# Engineering a minibinder against cytochrome c oxidase

The target is cytochrome c oxidase from Phaseoleae, possibly a single domain of it.

Target sequence: MLVELFVFLNKARDAFYACLKKESDKNPTEIASVGLLYPLECKQCRNEYVKQCRSSWVKHFDRQYCQNKRVQTLLDDKGSTRGPSNIKPNT

Starting binder sequence: DEFRIAFLEAKIRRLERLARLLREGGDPEEILRKLKELAEETGERMMDAAEFFYEEAMKNKGDEEGMKELIMDAIEFMMGMLELQVMKLRNN

A model of the two together, with the target as the first chain:
């Protein structure tokens, strides 16, 4: 039972973040959590995702997403000398 | 991979025990510390989740019901992740 829930929520979550990548050229006017913004084009994906997750789980995943993007920016920037040197995405 | 499945299933039973202790009135902060220990033994993904739920729970210090809800959310999240791993190993 719990495993089937996690299969569904992972699919919905991944669809939302895939939408963010696909629609990266759109204005991110909608407010998610932890400072994450998303474009209106991804609102339906967001709604399905948060429907499958508890709010604390959504916060965790959104925080993870933002943190991974921040780390990727630092790694692409030559000045990334103090933080963690190896953060692997979980798939 | 019987060895890996047995390892994961043992951790699921420990999580079930922590959930029972919390429902029976166990100390939320002690249970949260034990979740972090279990996460350390398990791996980076579990440790990242445990640290997140720890920080969220500490923001709600003094709100016992809010802390209990977050800790139960953490336990169920970790159980779900482990059960998914067991399912993948058994279906390979």
């Amino acid at each position: 039972m719990l495993v089937e829930l996690f299969v569904f929520l992972n699919k919905a979550r991944d669809a939302f973040y895939a939408c963010l990548k696909k629609e990266s050229d759109k204005n991110p006017t909608e407010i998610a959590s932890v400072g994450l913004l998303y474009p209106l084009e991804c609102k339906q994906c967001r709604n399905e995702y948060v429907k499958q997750c508890r709010s604390s789980w959504v916060k965790h995943f959104d925080r993870q997403y933002c943190q991974n993007k921040r780390v990727q920016t630092l790694l692409d920037d030559k000045g990334s000398t103090r933080g963690p040197s190896n953060i692997k995405p979980n798939t | 991979d019987e060895f890996r499945i047995a390892f994961l299933e043992a951790k699921i039973r420990r999580l079930e025990r922590l959930a029972r202790l919390l429902r029976e009135g166990g100390d939320p902060e002690e249970i949260l510390r034990k979740l972090k220990e279990l996460a350390e033994e398990t791996g980076e993904r579990m440790m990242d989740a445990a640290e997140f739920f720890y920080e969220e729970a500490m923001k709600n210090k003094g709100d016992e019901e809010g802390m209990k809800e977050l800790i139960m959310d953490a336990i169920e999240f970790m159980m779900g992740m482990l059960e998914l791993q067991v399912m993948k190993l058994r279906n390979n």

All structures and effects on binding described here are computed predictions, not measurements.

## 1. A49G+F77N+M79H+M81L

The starting design is the first template. In its helix 4, F77 rests against the target's F6, W57, H60 and F61, M81 lies on target F6, and M79 grazes target L2. A49, in helix 3, just reaches target H60.

Replacing all four gives a large predicted loss, and the template is kept. No reliable binding pose emerges. F77N is a plausible cause, since it puts a small polar amide against an aromatic patch, but the four effects cannot be separated.

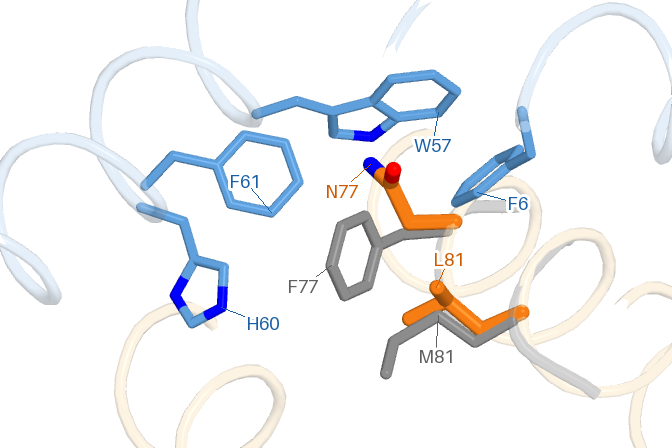
F77N and M81L overlaid on the template's pose, with old side chains in gray, new ones in orange, and target F6, W57, H60 and F61 in blue. The close-ups each come from a single predicted structure, whose polar contacts are dashed; only those that persist from model to model count as bonds in the text.

## 2. E83R

E83, in helix 4, lies against the target's L2 and V3, and arginine reverses its charge. The substitution is computed to be favorable, so this variant becomes the template.

R83 keeps the contact with target V3 and donates a hydrogen bond to the backbone of target M1, while binder L84 gains packing against target F6. Arginine's longer reach may help secure the target's N terminus, although the neighboring packing could also contribute.

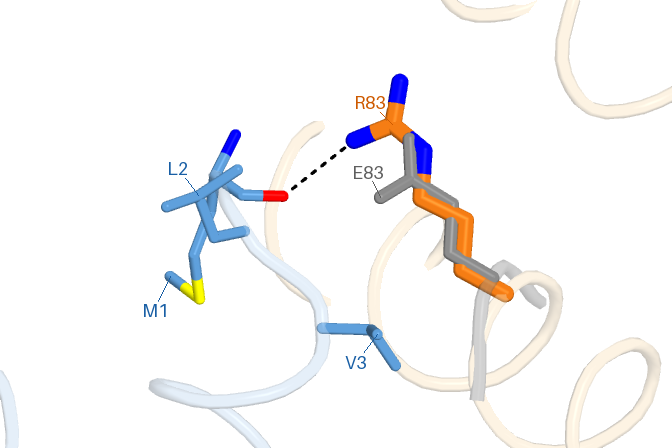
E83R beside target M1, L2 and V3.

## 3. K59E

The binder's K59, in helix 3, sits near a target lysine that is also numbered 59. Glutamate turns this pair of like charges into opposite ones.

The result is a predicted loss, and the lysine stays. E59 forms no lasting contact with the target, so no salt bridge appears. The contacts do not explain why the variant fares worse.

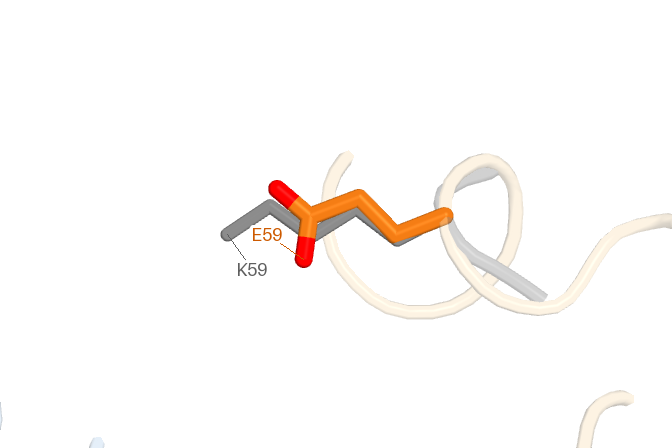
K59E, with no target residue close enough to draw.

## 4. D63N

D63 lies in a binder loop and has no stable partner on the target. Exchanging its carboxylate for an amide leaves predicted binding essentially unchanged, and the template is retained. N63 is equally unengaged, which suggests that this charge matters little to the interface.

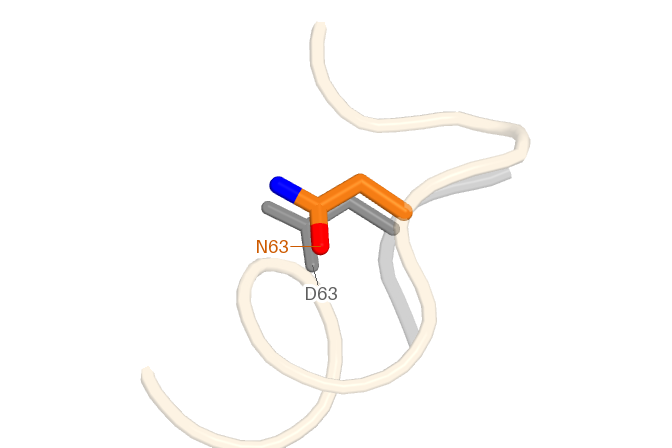
D63N, with no target residue nearby.

## 5. F53H

F53, in helix 3, leans on the target's W57. Histidine offers a smaller, more polar ring. A large predicted loss follows, and the substitution is discarded.

The variant cannot be placed on the target with confidence. Aromatic character alone is apparently insufficient here, and phenylalanine's size or nonpolar surface may be needed as well.

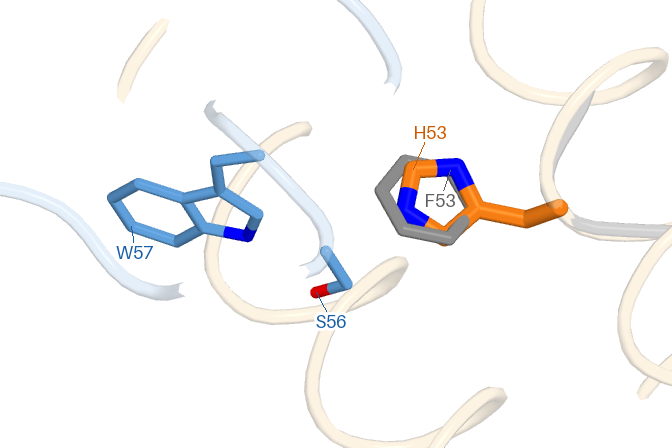
F53H overlaid on the template's pose, beside target S56 and W57.

## 6. F77L

F77, in helix 4, meets the target's F6, W57, H60 and F61. Leucine removes the ring while keeping the position hydrophobic. This brings a predicted gain, and L77 enters the template.

L77 still contacts target F6, W57 and F61, but gives up H60. Binder F53 shifts from target W57 to S56 and H60, and binder D73 now nestles against target S56. The smaller side chain probably lets its neighbors settle more closely while keeping the aromatic patch covered.

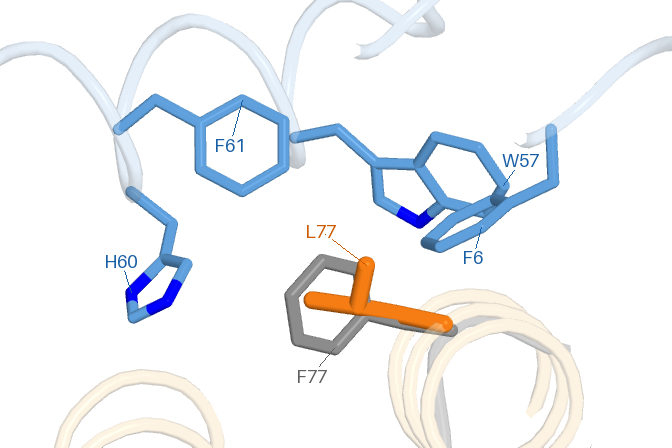
F77L among target F6, W57, H60 and F61.

## 7. D48N+F53W+E76K+R83W

In helix 3, D48 forms a salt bridge with target R63 and a hydrogen bond with Q64, while F53 covers target S56 and H60. In helix 4, E76 pairs with target R54, and R83 rests on target V3.

The combination is computed to be strongly unfavorable and is dropped. No dependable pose is found. D48N removes a charge from one salt bridge, E76K places a positive charge near an arginine, and two tryptophans add bulk. Any of these could contribute.

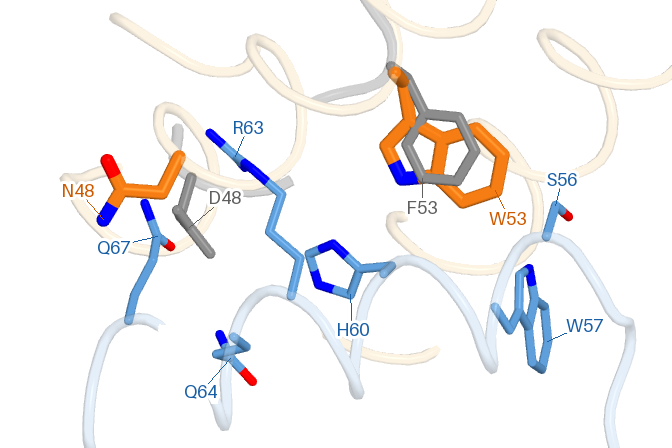
F53W and D48N with target S56, W57, H60, R63, Q64 and Q67.

## 8. R83E

This substitution restores the original glutamate in helix 4, where R83 currently lies against target V3. The computed effect is about neutral, so the template keeps arginine.

E83 contacts V3 too, presumably through its methylene groups. The hydrogen bond to target M1 seen in variant 2 is already absent from this template, which may explain why arginine no longer has an advantage. A residue's value can depend on the substitutions around it.

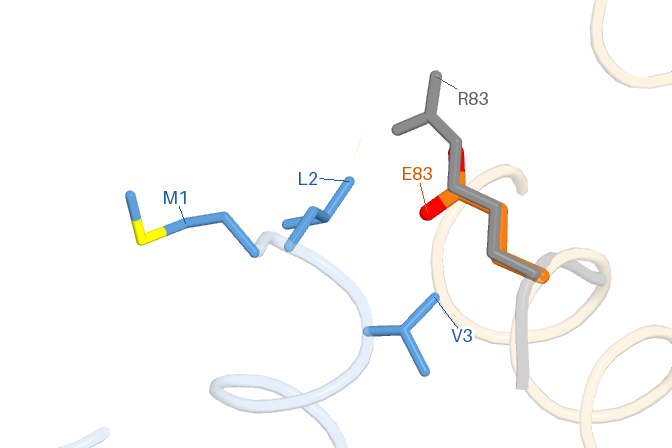
R83E beside target M1, L2 and V3.

## 9. T42S

T42, in helix 2, makes no persistent contact with the target. Serine keeps its hydroxyl and removes a methyl group. The change produces a large predicted loss, and threonine is retained.

The variant has no convincing pose, and interface contacts offer no explanation. The methyl group might support the binder's own packing, but that is conjecture.

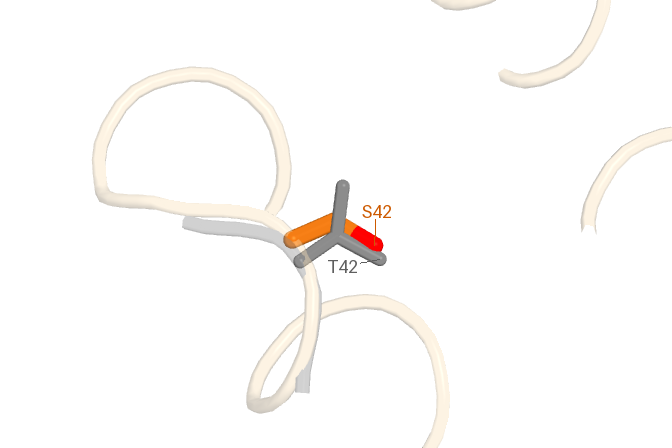
T42S overlaid on the template's pose, with no target residue nearby.

## 10. K36L+G80A+R83E+M87A

K36, in helix 2, has no regular target partner. Along helix 4, G80 only brushes target F6, while R83 and M87 both rest on target V3. Together the four substitutions yield a predicted gain, and all pass into the template.

A80 now presses against F6, A87 maintains contact with V3, and E83 merely skims target M1 and V3. L36 remains off the interface. G80A is an appealing explanation, because alanine adds a methyl group beside an aromatic ring and favors a helix more than glycine does. No variant isolates it, however, so the gain belongs to the set.

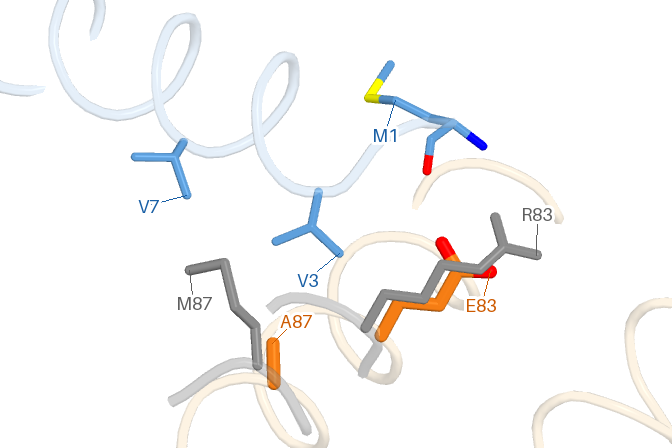
R83E and M87A with target M1, V3 and V7.

## 11. R45P

R45, early in helix 3, does not consistently touch the target. Proline removes its charge and constrains the backbone. Predicted binding stays about level, and the template stands.

P45 picks up a contact with the target's last residue, T91, without evident benefit. Proline is often tolerated near the start of a helix, which may be why it costs so little.

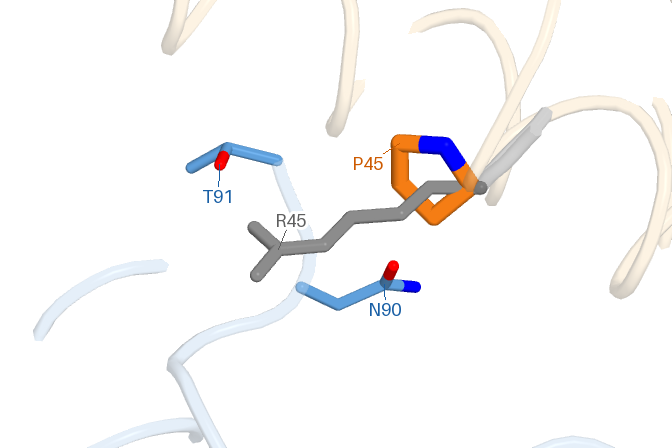
R45P beside target N90 and T91.

## 12. E56P+D73E+E76Q+E83D

E56, in helix 3, forms a salt bridge with target K59. In helix 4, D73 and E76 both pair with target R54, and D73 also makes a hydrogen bond to target S56 and a backbone hydrogen bond with W57. E83 lightly touches target M1 and V3.

The variant suffers a large predicted loss and is set aside, with no trustworthy pose to inspect. Two charges that supported salt bridges are gone, proline may distort helix 3, and the longer E73 may not fit the hydrogen bonds made by aspartate. Their individual shares are unknown.

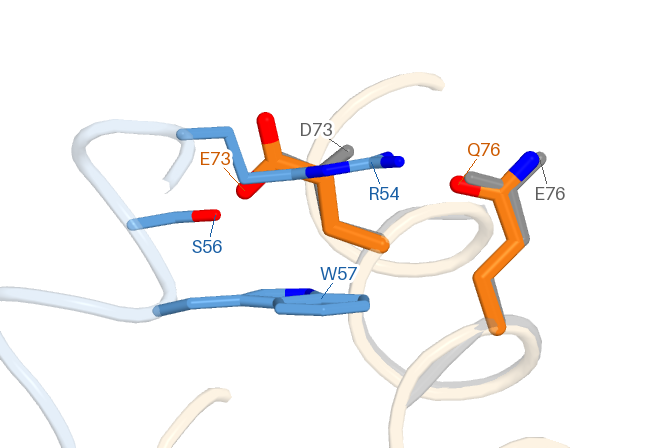
D73E and E76Q overlaid on the template's pose, with target R54, S56 and W57.

## 13. E76D+M81L+L84K+A87V

All four positions lie in helix 4. E76 pairs with target R54, M81 and L84 lie against target F6, and A87 meets target V3. These substitutions are computed to be highly unfavorable, and none is carried forward.

The binder's placement becomes uncertain. L84K is suspect because it brings a charge to a hydrophobic contact, though the shorter D76 or the reshaped residues at 81 and 87 may also matter. M81L appeared in variant 1 as well, but in neither case alone.

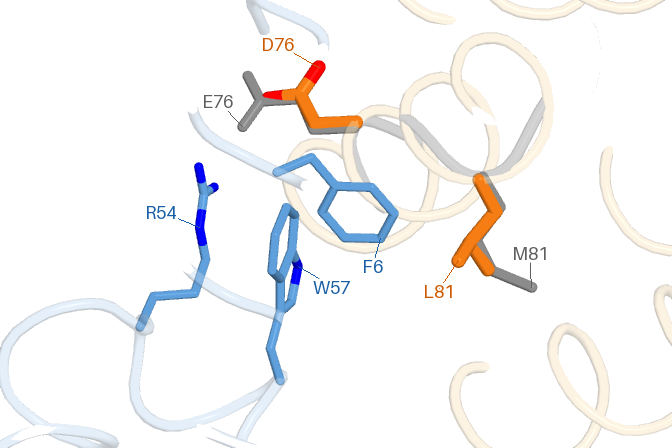
E76D and M81L overlaid on the template's pose, with target F6, R54 and W57.

## 14. M67S

M67, in helix 4, lacks a sustained target contact. Substituting the small, polar serine gives neither a clear predicted gain nor a loss, and methionine stays. S67 also leaves the target alone, so this position seems to contribute little to recognition.

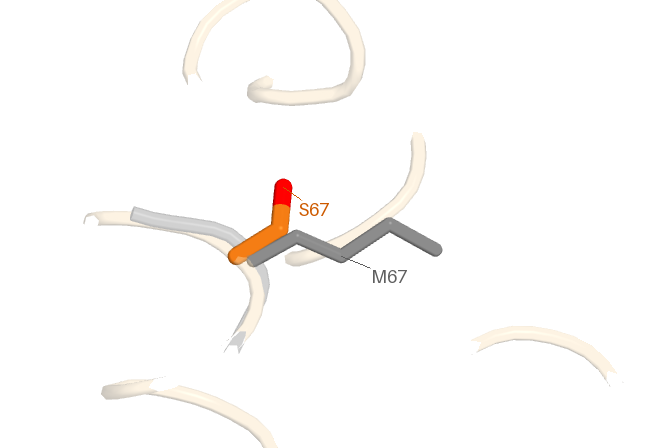
M67S with the template overlaid on the variant's pose and no target residue nearby.

## 15. M79L

M79 sits among the interface positions of helix 4 but has no firm target contact in this template. Leucine is computed to be roughly neutral and is not adopted. L79 finds no partner either, and one helix-friendly hydrophobic residue probably serves as well as the other.

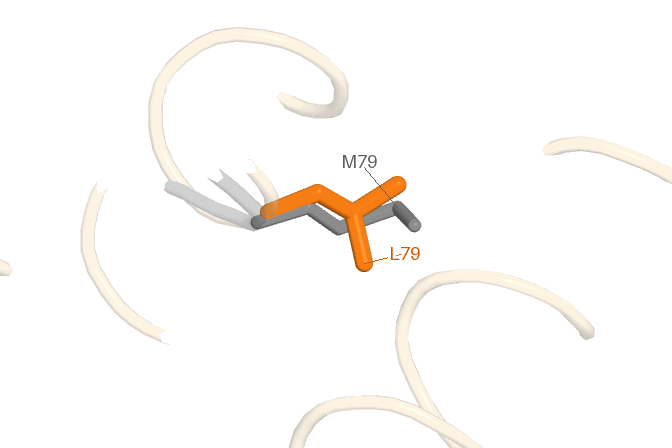
M79L, with no target residue close enough to draw.

## 16. D48T+E56Q+L77F+E83S

In helix 3, D48 engages target R63 and Q64, and E56 pairs with target K59. In helix 4, L77 sits against target F6, W57 and F61, while E83 grazes target M1 and V3. The outcome is a large predicted loss, leaving the template unchanged.

T48 makes only glancing contact with target H60 and Q64, Q56 has no stable partner, and S83 just reaches V3. F77 regains target H60, while binder F53 moves off H60 and back onto W57, reversing a shift seen in variant 6. The loss of both helix 3 salt bridges probably compounds the less favorable packing.

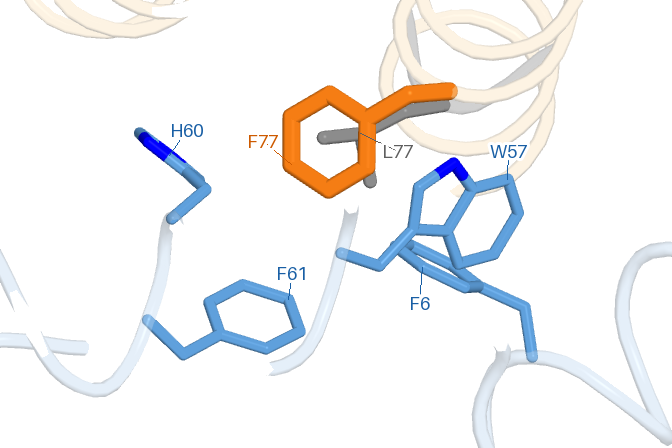
L77F among target F6, W57, H60 and F61.

## 17. F53L

F53, in helix 3, lies across target S56 and H60. Leucine replaces its ring with a branched aliphatic group. The substitution is computed to be very unfavorable, and F53 remains.

No well-defined pose results. Histidine keeps a ring and leucine keeps hydrophobicity, yet neither stands in for phenylalanine, so the site seems to need a broad, flat, nonpolar surface. The same exchange was favored at position 77, showing how much the local environment matters.

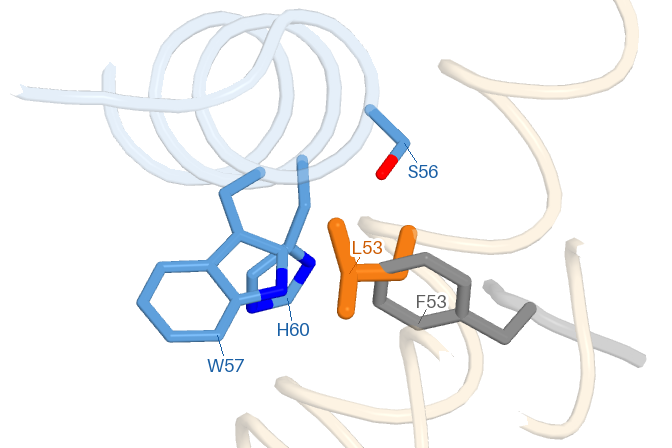
F53L overlaid on the template's pose, with target S56, W57 and H60.

## 18. E29R

E29, in helix 2, has no lasting interaction with the target. Reversing its charge makes no appreciable difference to predicted binding, and the template is kept. R29 also stays clear of the target, probably too far away for its charge to matter.

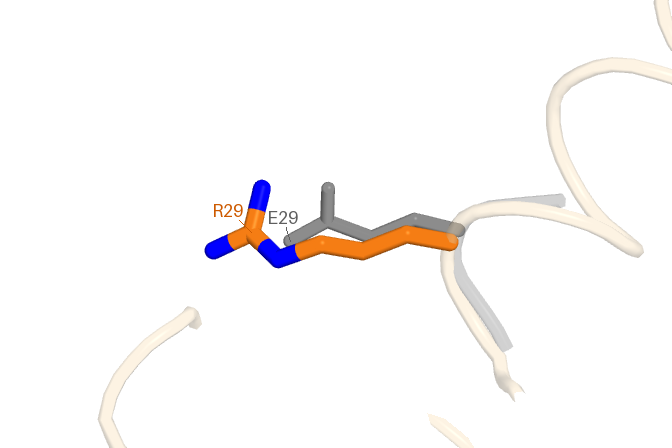
E29R, with no target residue nearby.

## The final design and what the target favors

The best design is variant 10, which differs from the start by K36L+F77L+G80A+M87A, position 83 having returned to glutamate. It shows a large predicted gain over the starting design, and its interface is modelled with confidence.

Final binder sequence: DEFRIAFLEAKIRRLERLARLLREGGDPEEILRKLLELAEETGERMMDAAEFFYEEAMKNKGDEEGMKELIMDAIELMMAMLELQVAKLRNN

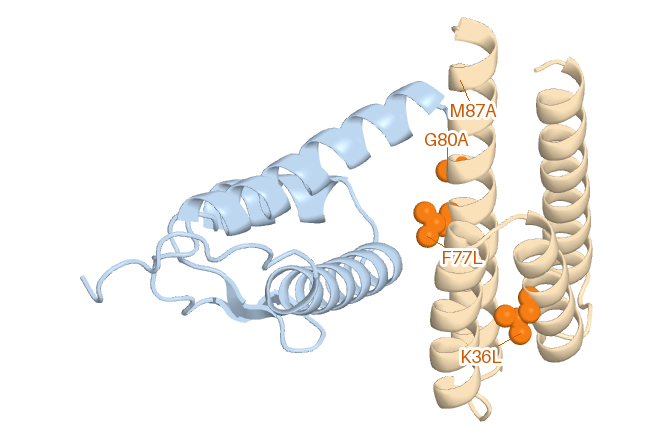
The final complex, with the target in pale blue, the binder in pale orange, and side chains that differ from the start as orange spheres.

The predictions favor a closely fitted hydrophobic face on helix 4. Leucine is preferred to phenylalanine at position 77, against target F6, W57 and F61. Binder A80, M81 and L84 gather around target F6, and A87 is large enough to reach target V3, although both alanines were assessed only as part of a set. On helix 3, F53 covers target S56 and H60 and is strongly preferred to histidine or leucine. Binder F52, which was never varied, lies against target K59, H60 and R63.

Around this core, the favored designs match the target's basic residues with acidic side chains: binder D48 with target R63, E56 with target K59, and D73 and E76 with target R54. Every variant that altered these acids gave a large predicted loss, though always with several substitutions at once.

The predictions argue against introducing polar residues into the hydrophobic face, disturbing those salt bridges, or replacing F53. They also favor keeping binder T42 and K59, for reasons the contacts do not reveal. Binder positions 29, 45, 63, 67 and 79 tolerate the single substitutions tried, and position 83 accepts either glutamate or arginine once L77 is in place.